# Redesigning a nanobody against a putative quinol monooxygenase

Target, a putative quinol monooxygenase from Roseobacteraceae (possibly one domain of it): MNDIVHWVLEVEVKPGCLDGFLALMTELIEVTRQETGALSYEWTFNEDKTVCCLYERYRTSDDALIHLSSFDTFETRFLDLCVPVDFTVMGRPSEALRAKLAPDAPSYRTFEAGFHKAAVADH

Starting nanobody, numbered sequentially along the chain: EVQLVESGGGVVQPGGSLRLSCVASRITYSLYRMAWYRQTPGNQRDWLATIRGNGNTGYADSVKGRFTVSRDNAKNTVYLQMNSLRPEDTALYYCRDFYDQYWGQGTLVTVSS

Here is the predicted structure of the unmutated complex.
Amino acid sequence: MNDIVHWVLEVEVKPGCLDGFLALMTELIEVTRQETGALSYEWTFNEDKTVCCLYERYRTSDDALIHLSSFDTFETRFLDLCVPVDFTVMGRPSEALRAKLAPDAPSYRTFEAGFHKAAVADH
Amino acid sequence: EVQLVESGGGVVQPGGSLRLSCVASRITYSLYRMAWYRQTPGNQRDWLATIRGNGNTGYADSVKGRFTVSRDNAKNTVYLQMNSLRPEDTALYYCRDFYDQYWGQGTLVTVSS
Repeated sequence: MNDIVHWVLEVEVKPGCLDGFLALMTELIEVTRQETGALSYEWTFNEDKTVCCLYERYRTSDDALIHLSSFDTFETRFLDLCVPVDFTVMGRPSEALRAKLAPDAPSYRTFEAGFHKAAVADH
Repeated sequence: EVQLVESGGGVVQPGGSLRLSCVASRITYSLYRMAWYRQTPGNQRDWLATIRGNGNTGYADSVKGRFTVSRDNAKNTVYLQMNSLRPEDTALYYCRDFYDQYWGQGTLVTVSS
């Protein structure tokens, strides 16, 4: 059973907010790196850094909920610095995760088939 | 700066309907994501409904099937159509603009006989 949930969040960086956005990005990456269930957490930009796509991958819906609980303390800063313009959630999110995400009104794409290869495991 | 003006509140009987409006003053960003909340005295604001620029919507379980959020981009307006109103829907209703994270003064809805 593939329990992975992942998403892409596209945001526009508000005028004059790039330095603050990059500082917040650094903080969020540091905090999220400590979450054992956060498998990918990648911030990518267009050429002039006006648009950022966040790609996030979580081992399970419960791990995604842990991340969202932590993110709640950063949400006001995040929304002061950027405008979320697109949000697509992929996988088979649990009912609890769907309820937590409902205020964001994402598009959903249900897992049908495929795989991901694990990175080199630390033993 | 963004100004949000909610209107359409009033007194209705149980089972009645109301349509709330939220007019936003900033055209460029006001319609990316807009949401409706409500608040009773002594409680936090409860999220009710969201609409995004691409038309996606989300609803709280307590209002799903009874409330409908919609938008008119030409008027910079978001609507909340409230049907089958119950006494527990009595509250101060707010819209929220996620670009500037502003709240208006709200519009009061009272559901009683």

All structures and outcomes here are computed rather than measured, and each effect reflects how a prediction model rated the interface.

Round 1. Y32N/F98Y was favored by the calculation over the starting design. In CDR1, Y32 had packed against target V83 and V85, whereas the smaller, polar N32 only grazed target V83 and P84. In CDR3, F98 had rested on target L79, and adding a hydroxyl left Y98 in marginal contact with it. Both positions lost packing, so the contacts did not explain the gain. The pair was carried forward in the incumbent, the best design so far.

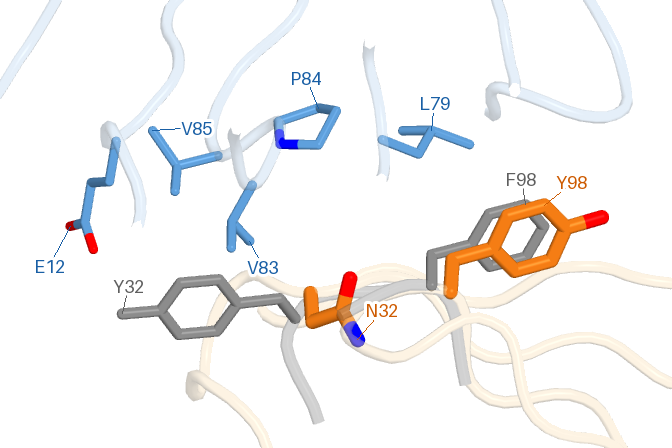
Y32N/F98Y near target L79, V83, P84 and V85, with old side chains in gray, new ones in orange and target residues in blue. The close-ups each come from a single predicted structure, whose polar contacts are dashed; the text goes by what most predictions agree on, which may be fewer bonds.

Round 2. T50L/Y99L was strongly disfavored, and no reliable complex was modelled. T50, in CDR2, had hydrogen bonded to the backbone of target P103 and packed against target P103 and A105. Y99, in CDR3, had lain against target K14 and V83, with its backbone hydrogen bonded to that lysine. Leucine offered neither the threonine hydroxyl nor the broad tyrosine ring, and either loss could have been responsible.

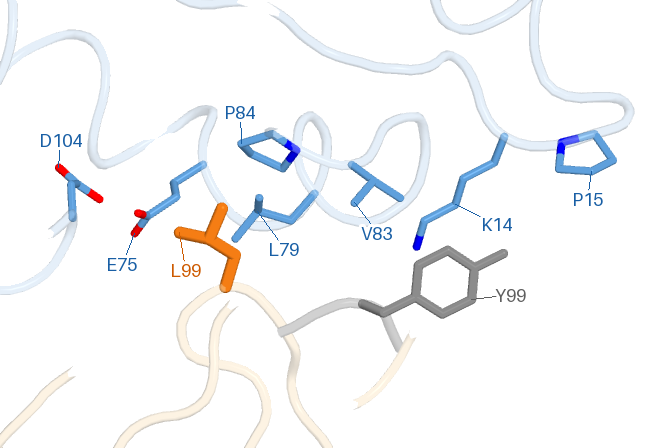
Y99L laid onto the incumbent's pose, near target K14, P15, L79 and V83.

Round 3. R33L/D100N was predicted to be neutral, and the incumbent was retained. In CDR1, leucine kept the packing of R33 against target D104 but gave up the salt bridge. In CDR3, N100 brushed target K14 much as D100 had. Elsewhere, binder Y98 gained a hydrogen bond to target E75, while binder R52 lost its bond to the backbone of target P84 and its packing on target A105. The salt bridge appeared dispensable, although the new bond may have offset its loss.

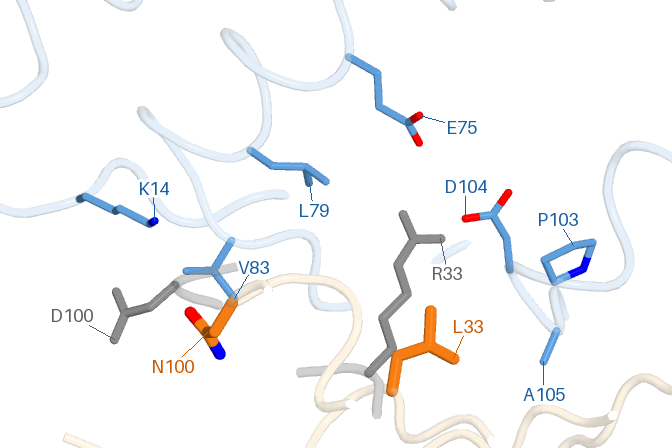
R33L/D100N near target K14, E75, P103 and D104.

Round 4. T50M/Y99R was predicted to bind much more weakly, with no dependable pose. Methionine replaced the short side chain at target P103 and A105 with a long one lacking a hydroxyl. Arginine replaced the ring lying on target K14 and V83, potentially bringing a positive charge beside the lysine. Repulsion was plausible, but could not account for the similar result with uncharged leucine in round 2.

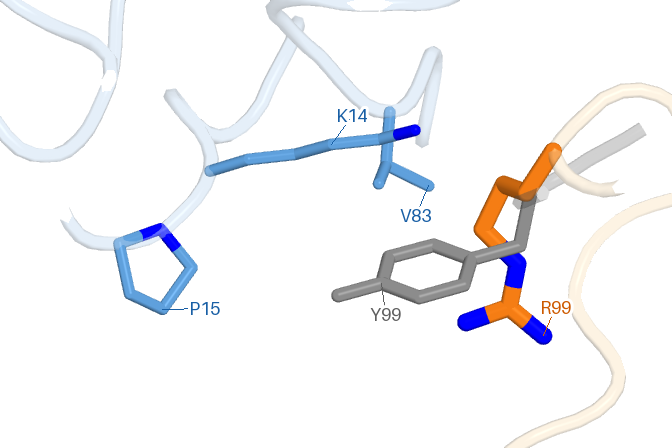
Y99R laid onto the incumbent's pose, near target K14, P15 and V83.

Round 5. T50P/Y98V was expected to hurt considerably, and the nanobody could not be placed with confidence. Proline removed the hydroxyl available to the backbone of target P103 and may also have distorted the binder's strand, since it has no backbone NH. Valine replaced a ring that had only skimmed target L79. The change at position 50 seemed the likelier cause, though the pair did not isolate it.

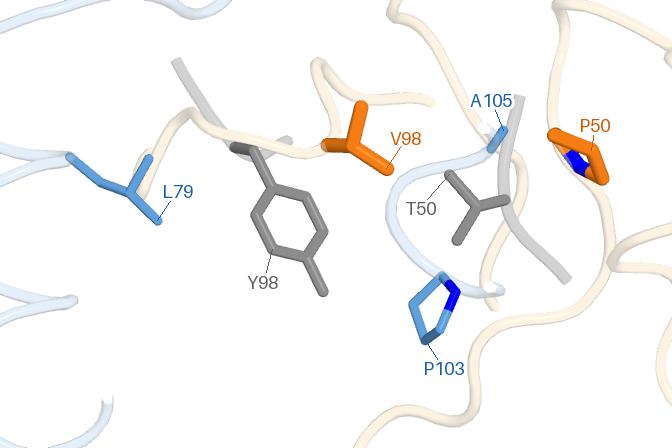
T50P/Y98V near target L79, P103 and A105.

Round 6. The calculation strongly disfavored G58Y/D100Q and gave no trustworthy pose. G58, in CDR2, had made faint contact with target A102 and A105, as D100 had with target K14. Removing the aspartate's charge had been tolerated in round 3, which pointed suspicion toward the tyrosine. A glycine with few contacts may still matter because it leaves room for the target to approach.

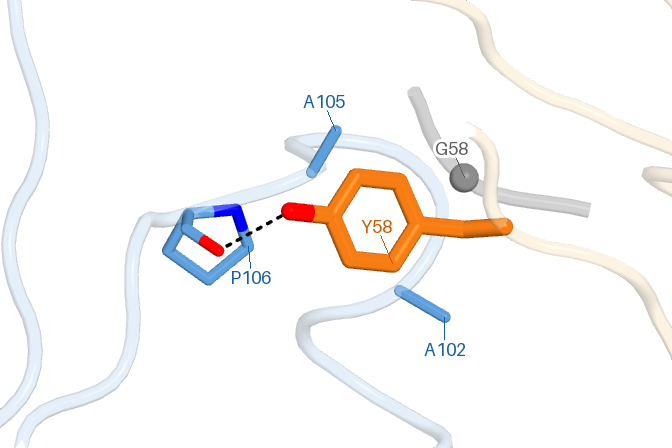
G58Y near target A102, A105 and P106.

Round 7. N32S/Y99N was expected to reduce affinity, though less severely than the earlier pairs that changed Y99. S32 had no persistent contact, whereas N32 had grazed target V83 and P84. N99 lost the backbone hydrogen bond to target K14 and only skirted target K14, L79 and V83. The ring may therefore have both covered nonpolar surface and held the CDR3 backbone in position for that bond.

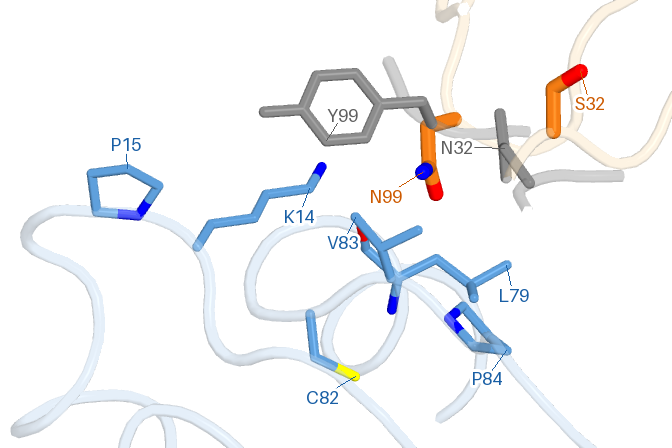
N32S/Y99N near target K14, L79, V83 and P84.

Round 8. N56S/Y98L was predicted to be highly deleterious, leaving the binding mode uncertain. N56, in CDR2, had packed on target A105 and hydrogen bonded to both its backbone and target S107. Serine is also polar, but it is shorter and may have been unable to span those partners. The simultaneous loss of the Y98 ring near target L79 could also have contributed.

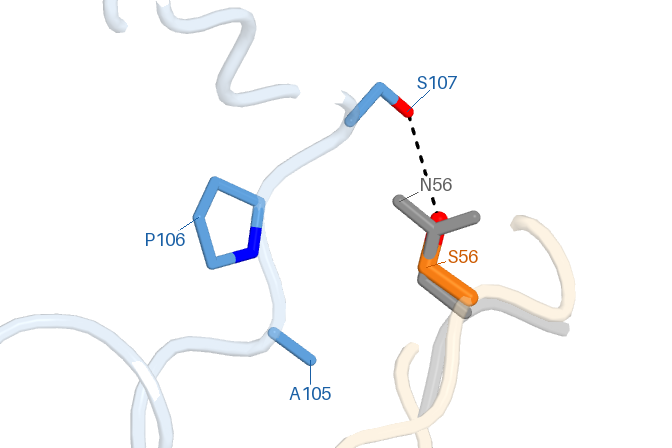
N56S near target A105, P106 and S107.

Round 9. G58Y/Q101H was expected to reduce affinity sharply, and no convincing complex emerged. Tyrosine again added bulk near target A102 and A105. Q101, in CDR3, had packed against target T76 and L79 and hydrogen bonded to target D80 and the backbone of target T76. Histidine can form hydrogen bonds too, but its rigid ring may not have matched the reach of the flexible amide.

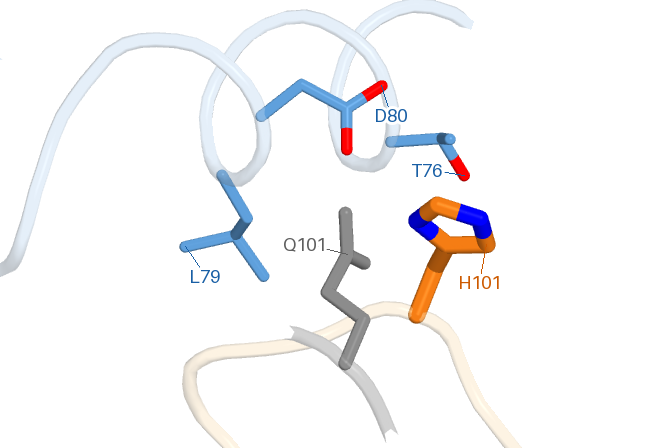
Q101H near target T76, L79 and D80.

Round 10. G58L/Y99G was predicted to bind far more weakly and yielded no settled pose. Leucine introduced a branched side chain where G58 had approached target A102 and A105. Glycine removed the ring covering target K14 and V83 and probably loosened CDR3. Although glycine could in principle make the same backbone hydrogen bond, it had no side chain to brace it.

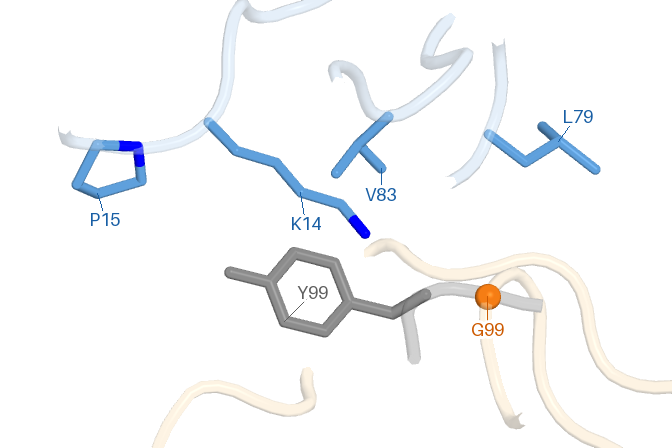
Y99G laid onto the incumbent's pose, near target K14, P15, L79 and V83.

Round 11. R52Y/T57N, both in CDR2, was expected to enhance affinity and became the incumbent. R52 had packed on target A105 and hydrogen bonded to the backbones of target P84 and D104. Y52 kept the bond to D104 and packed more widely, across target P84, V85, D104 and A105. N57, like T57, only brushed target A105, so the broad tyrosine ring was the more plausible source of the gain, though it was not tested alone. Elsewhere, binder N32 gained packing on target V85 and a hydrogen bond to target E12. Binder N56 exchanged its contacts with target A105 for a bond to target D86, and binder T50 lost its packing on target P103.

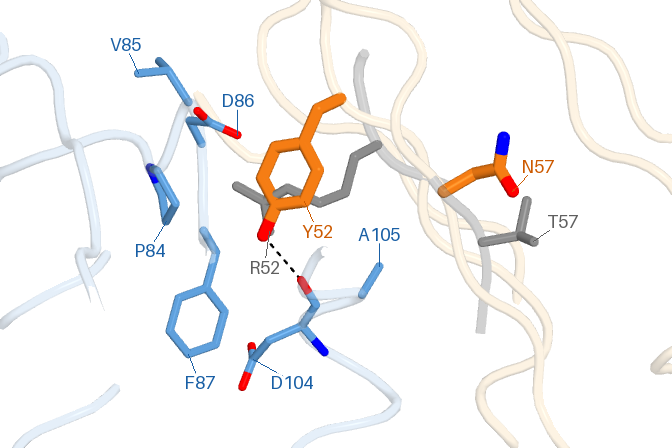
R52Y/T57N near target P84, V85, D86, D104 and A105.

Round 12. N32Q/Y98P was expected to hurt substantially. Glutamine, one methylene longer than asparagine, packed on target V83 instead of V85 and lost the hydrogen bond to target E12. P98 lacked even the light contacts of Y98 with target K14, L79 and V83. Binder Y99 also lost its backbone bond to target K14, and binder R33 lost its packing on target D104 and a bond to the backbone of target P103. Proline may have reshaped CDR3 and unsettled its neighbors.

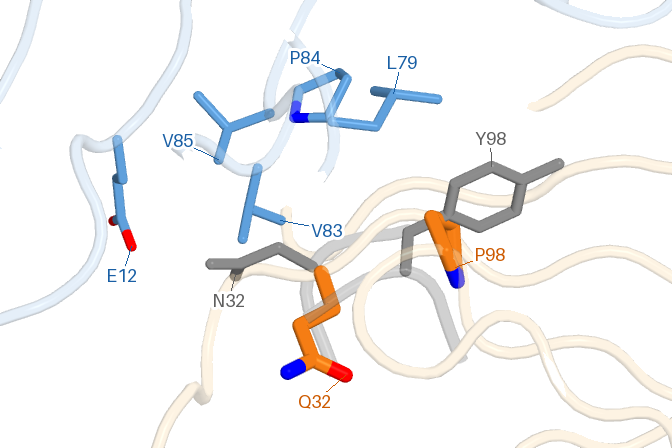
N32Q/Y98P near target E12, L79, V83 and V85.

Round 13. Y52R/Q101R was heavily disfavored by the calculation, with no credible pose. Restoring R52 removed the ring spanning target P84, V85, D104 and A105, but earlier designs had formed a modelled complex with that arginine. This suggested an additional cost from replacing Q101, which had packed on target L79 and hydrogen bonded to target D80. Any attraction between R101 and the aspartate did not rescue the pair.

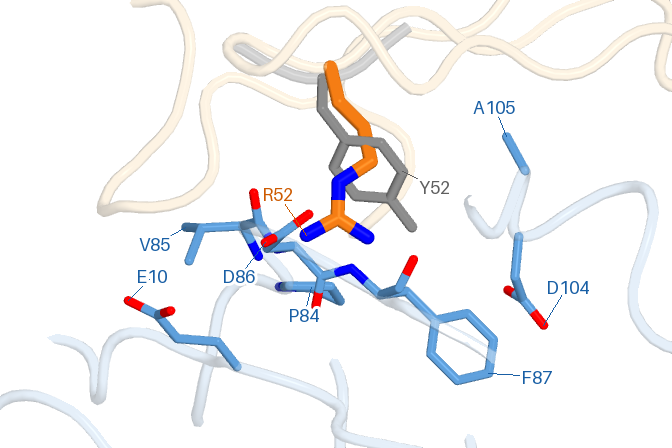
Y52R laid onto the incumbent's pose, near target P84, V85, D104 and A105.

Round 14. R33E/Y98F was predicted to be strongly deleterious. R33 had formed a salt bridge with target D104, packed against it and hydrogen bonded to the backbone of target P103. E33 instead packed on target P84 and placed a negative charge close to D104. F98 remained in slight contact with target K14 and L79, and binder N32 lost its bond to target E12. Since uncharged leucine had been tolerated at position 33, repulsion was a better explanation than loss of the salt bridge alone.

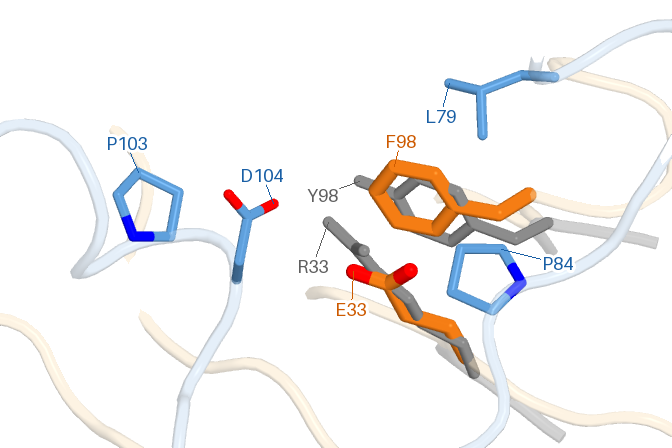
R33E/Y98F near target L79, P84, P103 and D104.

Round 15. T50F/Q101K was predicted to bind much more weakly, and its orientation could not be established. Phenylalanine put a large ring where threonine had bonded to the backbone of target P103 and packed on target A105. Lysine replaced the amide at target L79 and D80. As with arginine in round 13, offering a positive charge to the aspartate was not enough, though the change at position 50 could have masked any benefit.

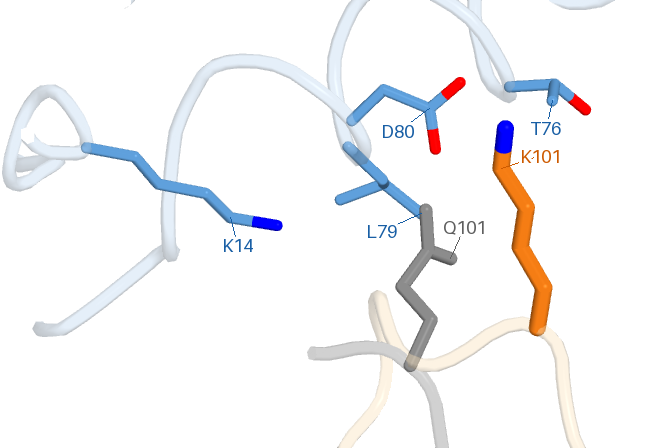
Q101K laid onto the incumbent's pose, near target T76, L79 and D80.

Round 16. R33D/Q101F was expected to reduce affinity greatly and produced no reliable complex. Aspartate replaced the arginine paired with target D104, presumably risking the same repulsion as glutamate in round 14. Phenylalanine might have packed against target L79, but it could not reproduce the hydrogen bond from Q101 to target D80. Each substitution thus removed a polar partner for an acidic target residue.

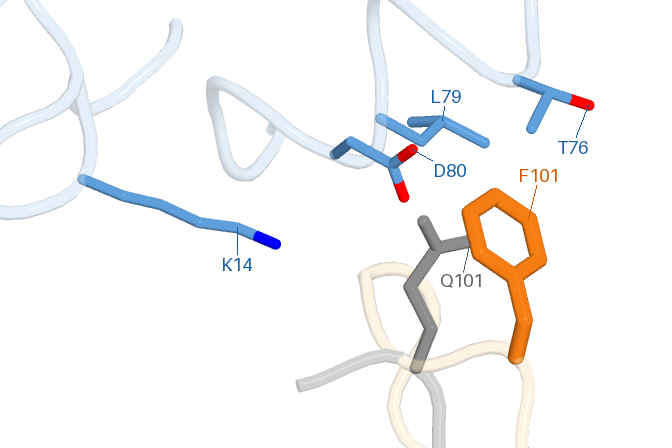
Q101F laid onto the incumbent's pose, near target T76, L79 and D80.

Round 17. R33M/Y59K was predicted to be beneficial, and both substitutions entered the incumbent. M33 gave up the arginine's contacts with target P103 and D104, including the salt bridge, and packed on target P84. A flexible nonpolar side chain plausibly suited the proline ring without the charge conflict of E33, which had reached the same residue. Position 59, in CDR2, had no lasting target contact as either tyrosine or lysine, but an indirect contribution could not be excluded.

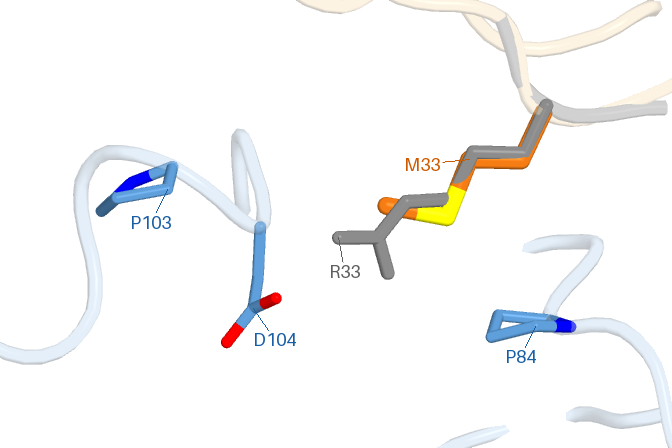
R33M near target P84, P103 and D104.

Round 18. N56S/G58V was strongly disfavored, with no well-defined pose. By this stage N56 only grazed target D86 and S107, and G58 only grazed target A105, so lost contacts hardly explained so large an effect. Valine may have crowded the interface or strained a backbone conformation suited to glycine. Serine at position 56 had also appeared in a disfavored pair in round 8, however, and could have shared responsibility.

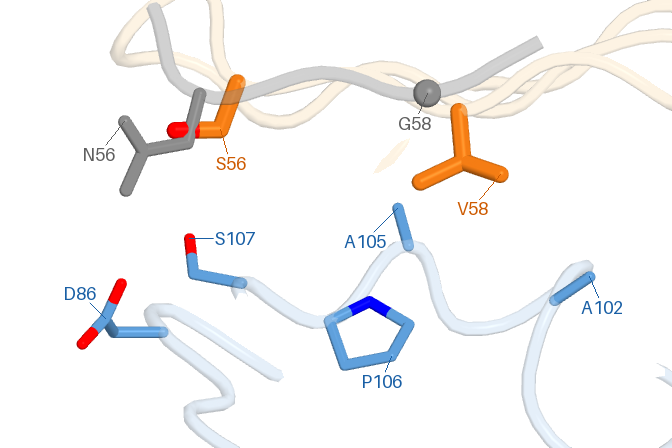
N56S/G58V near target D86, A105, P106 and S107.

Round 19. N32L/G58F was expected to hurt severely, and no confident complex was obtained. Leucine replaced the amide packed against target V85, a seemingly reasonable match for a nonpolar neighbor. Phenylalanine added a ring near target A105. Together with the results for tyrosine, leucine and valine at position 58, this suggested that there was little room for a side chain there.

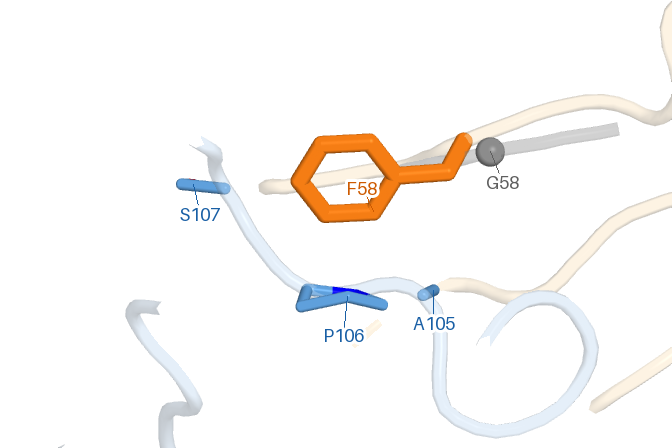
G58F near target A105, P106 and S107.

The best design was the incumbent from round 17, carrying Y32N/R33M/R52Y/T57N/Y59K/F98Y. It had a confidently modelled interface and was predicted to bind far more tightly than the starting nanobody.

Final sequence: EVQLVESGGGVVQPGGSLRLSCVASRITYSLNMMAWYRQTPGNQRDWLATIYGNGNNGKADSVKGRFTVSRDNAKNTVYLQMNSLRPEDTALYYCRDYYDQYWGQGTLVTVSS

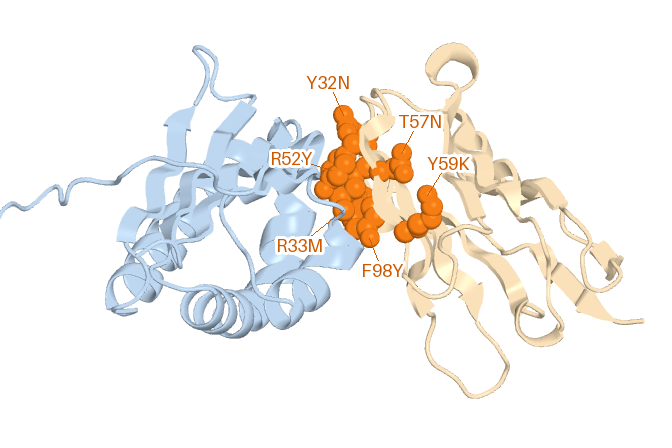
The whole final complex, with the target in pale blue, the binder in pale orange and side chains that differ from the start as orange spheres.

The predictions favored broad packing over the target strand at P84 to D86 and the neighboring segment at A102 to A105. Binder Y52 bridged the two and hydrogen bonded to the backbone of target D104. Beside it, a small amide at binder position 32 met target V85, and nonpolar M33 met target P84, with no need for a salt bridge. Framework W47, which was never varied, covered target A102 and P103, while the small hydroxyl-bearing T50 bonded to the backbone of target P103 and packed on target A105. In CDR3, the preferred residues were aromatic Y99 against target K14 and V83, with its backbone bonded to the lysine, and the neutral amide of Q101 against target L79 and D80.

The calculations disfavored designs with an acidic residue at binder position 33, near target D104, a side chain in place of G58, or a nonpolar replacement for T50. They also disfavored those that removed the Y99 ring, put a basic or aromatic residue at position 101, shortened N56 to serine, or replaced N32 or Y98 once these were installed. Because every substitution came in a pair, these preferences remain inferences, best supported where several different pairs agreed.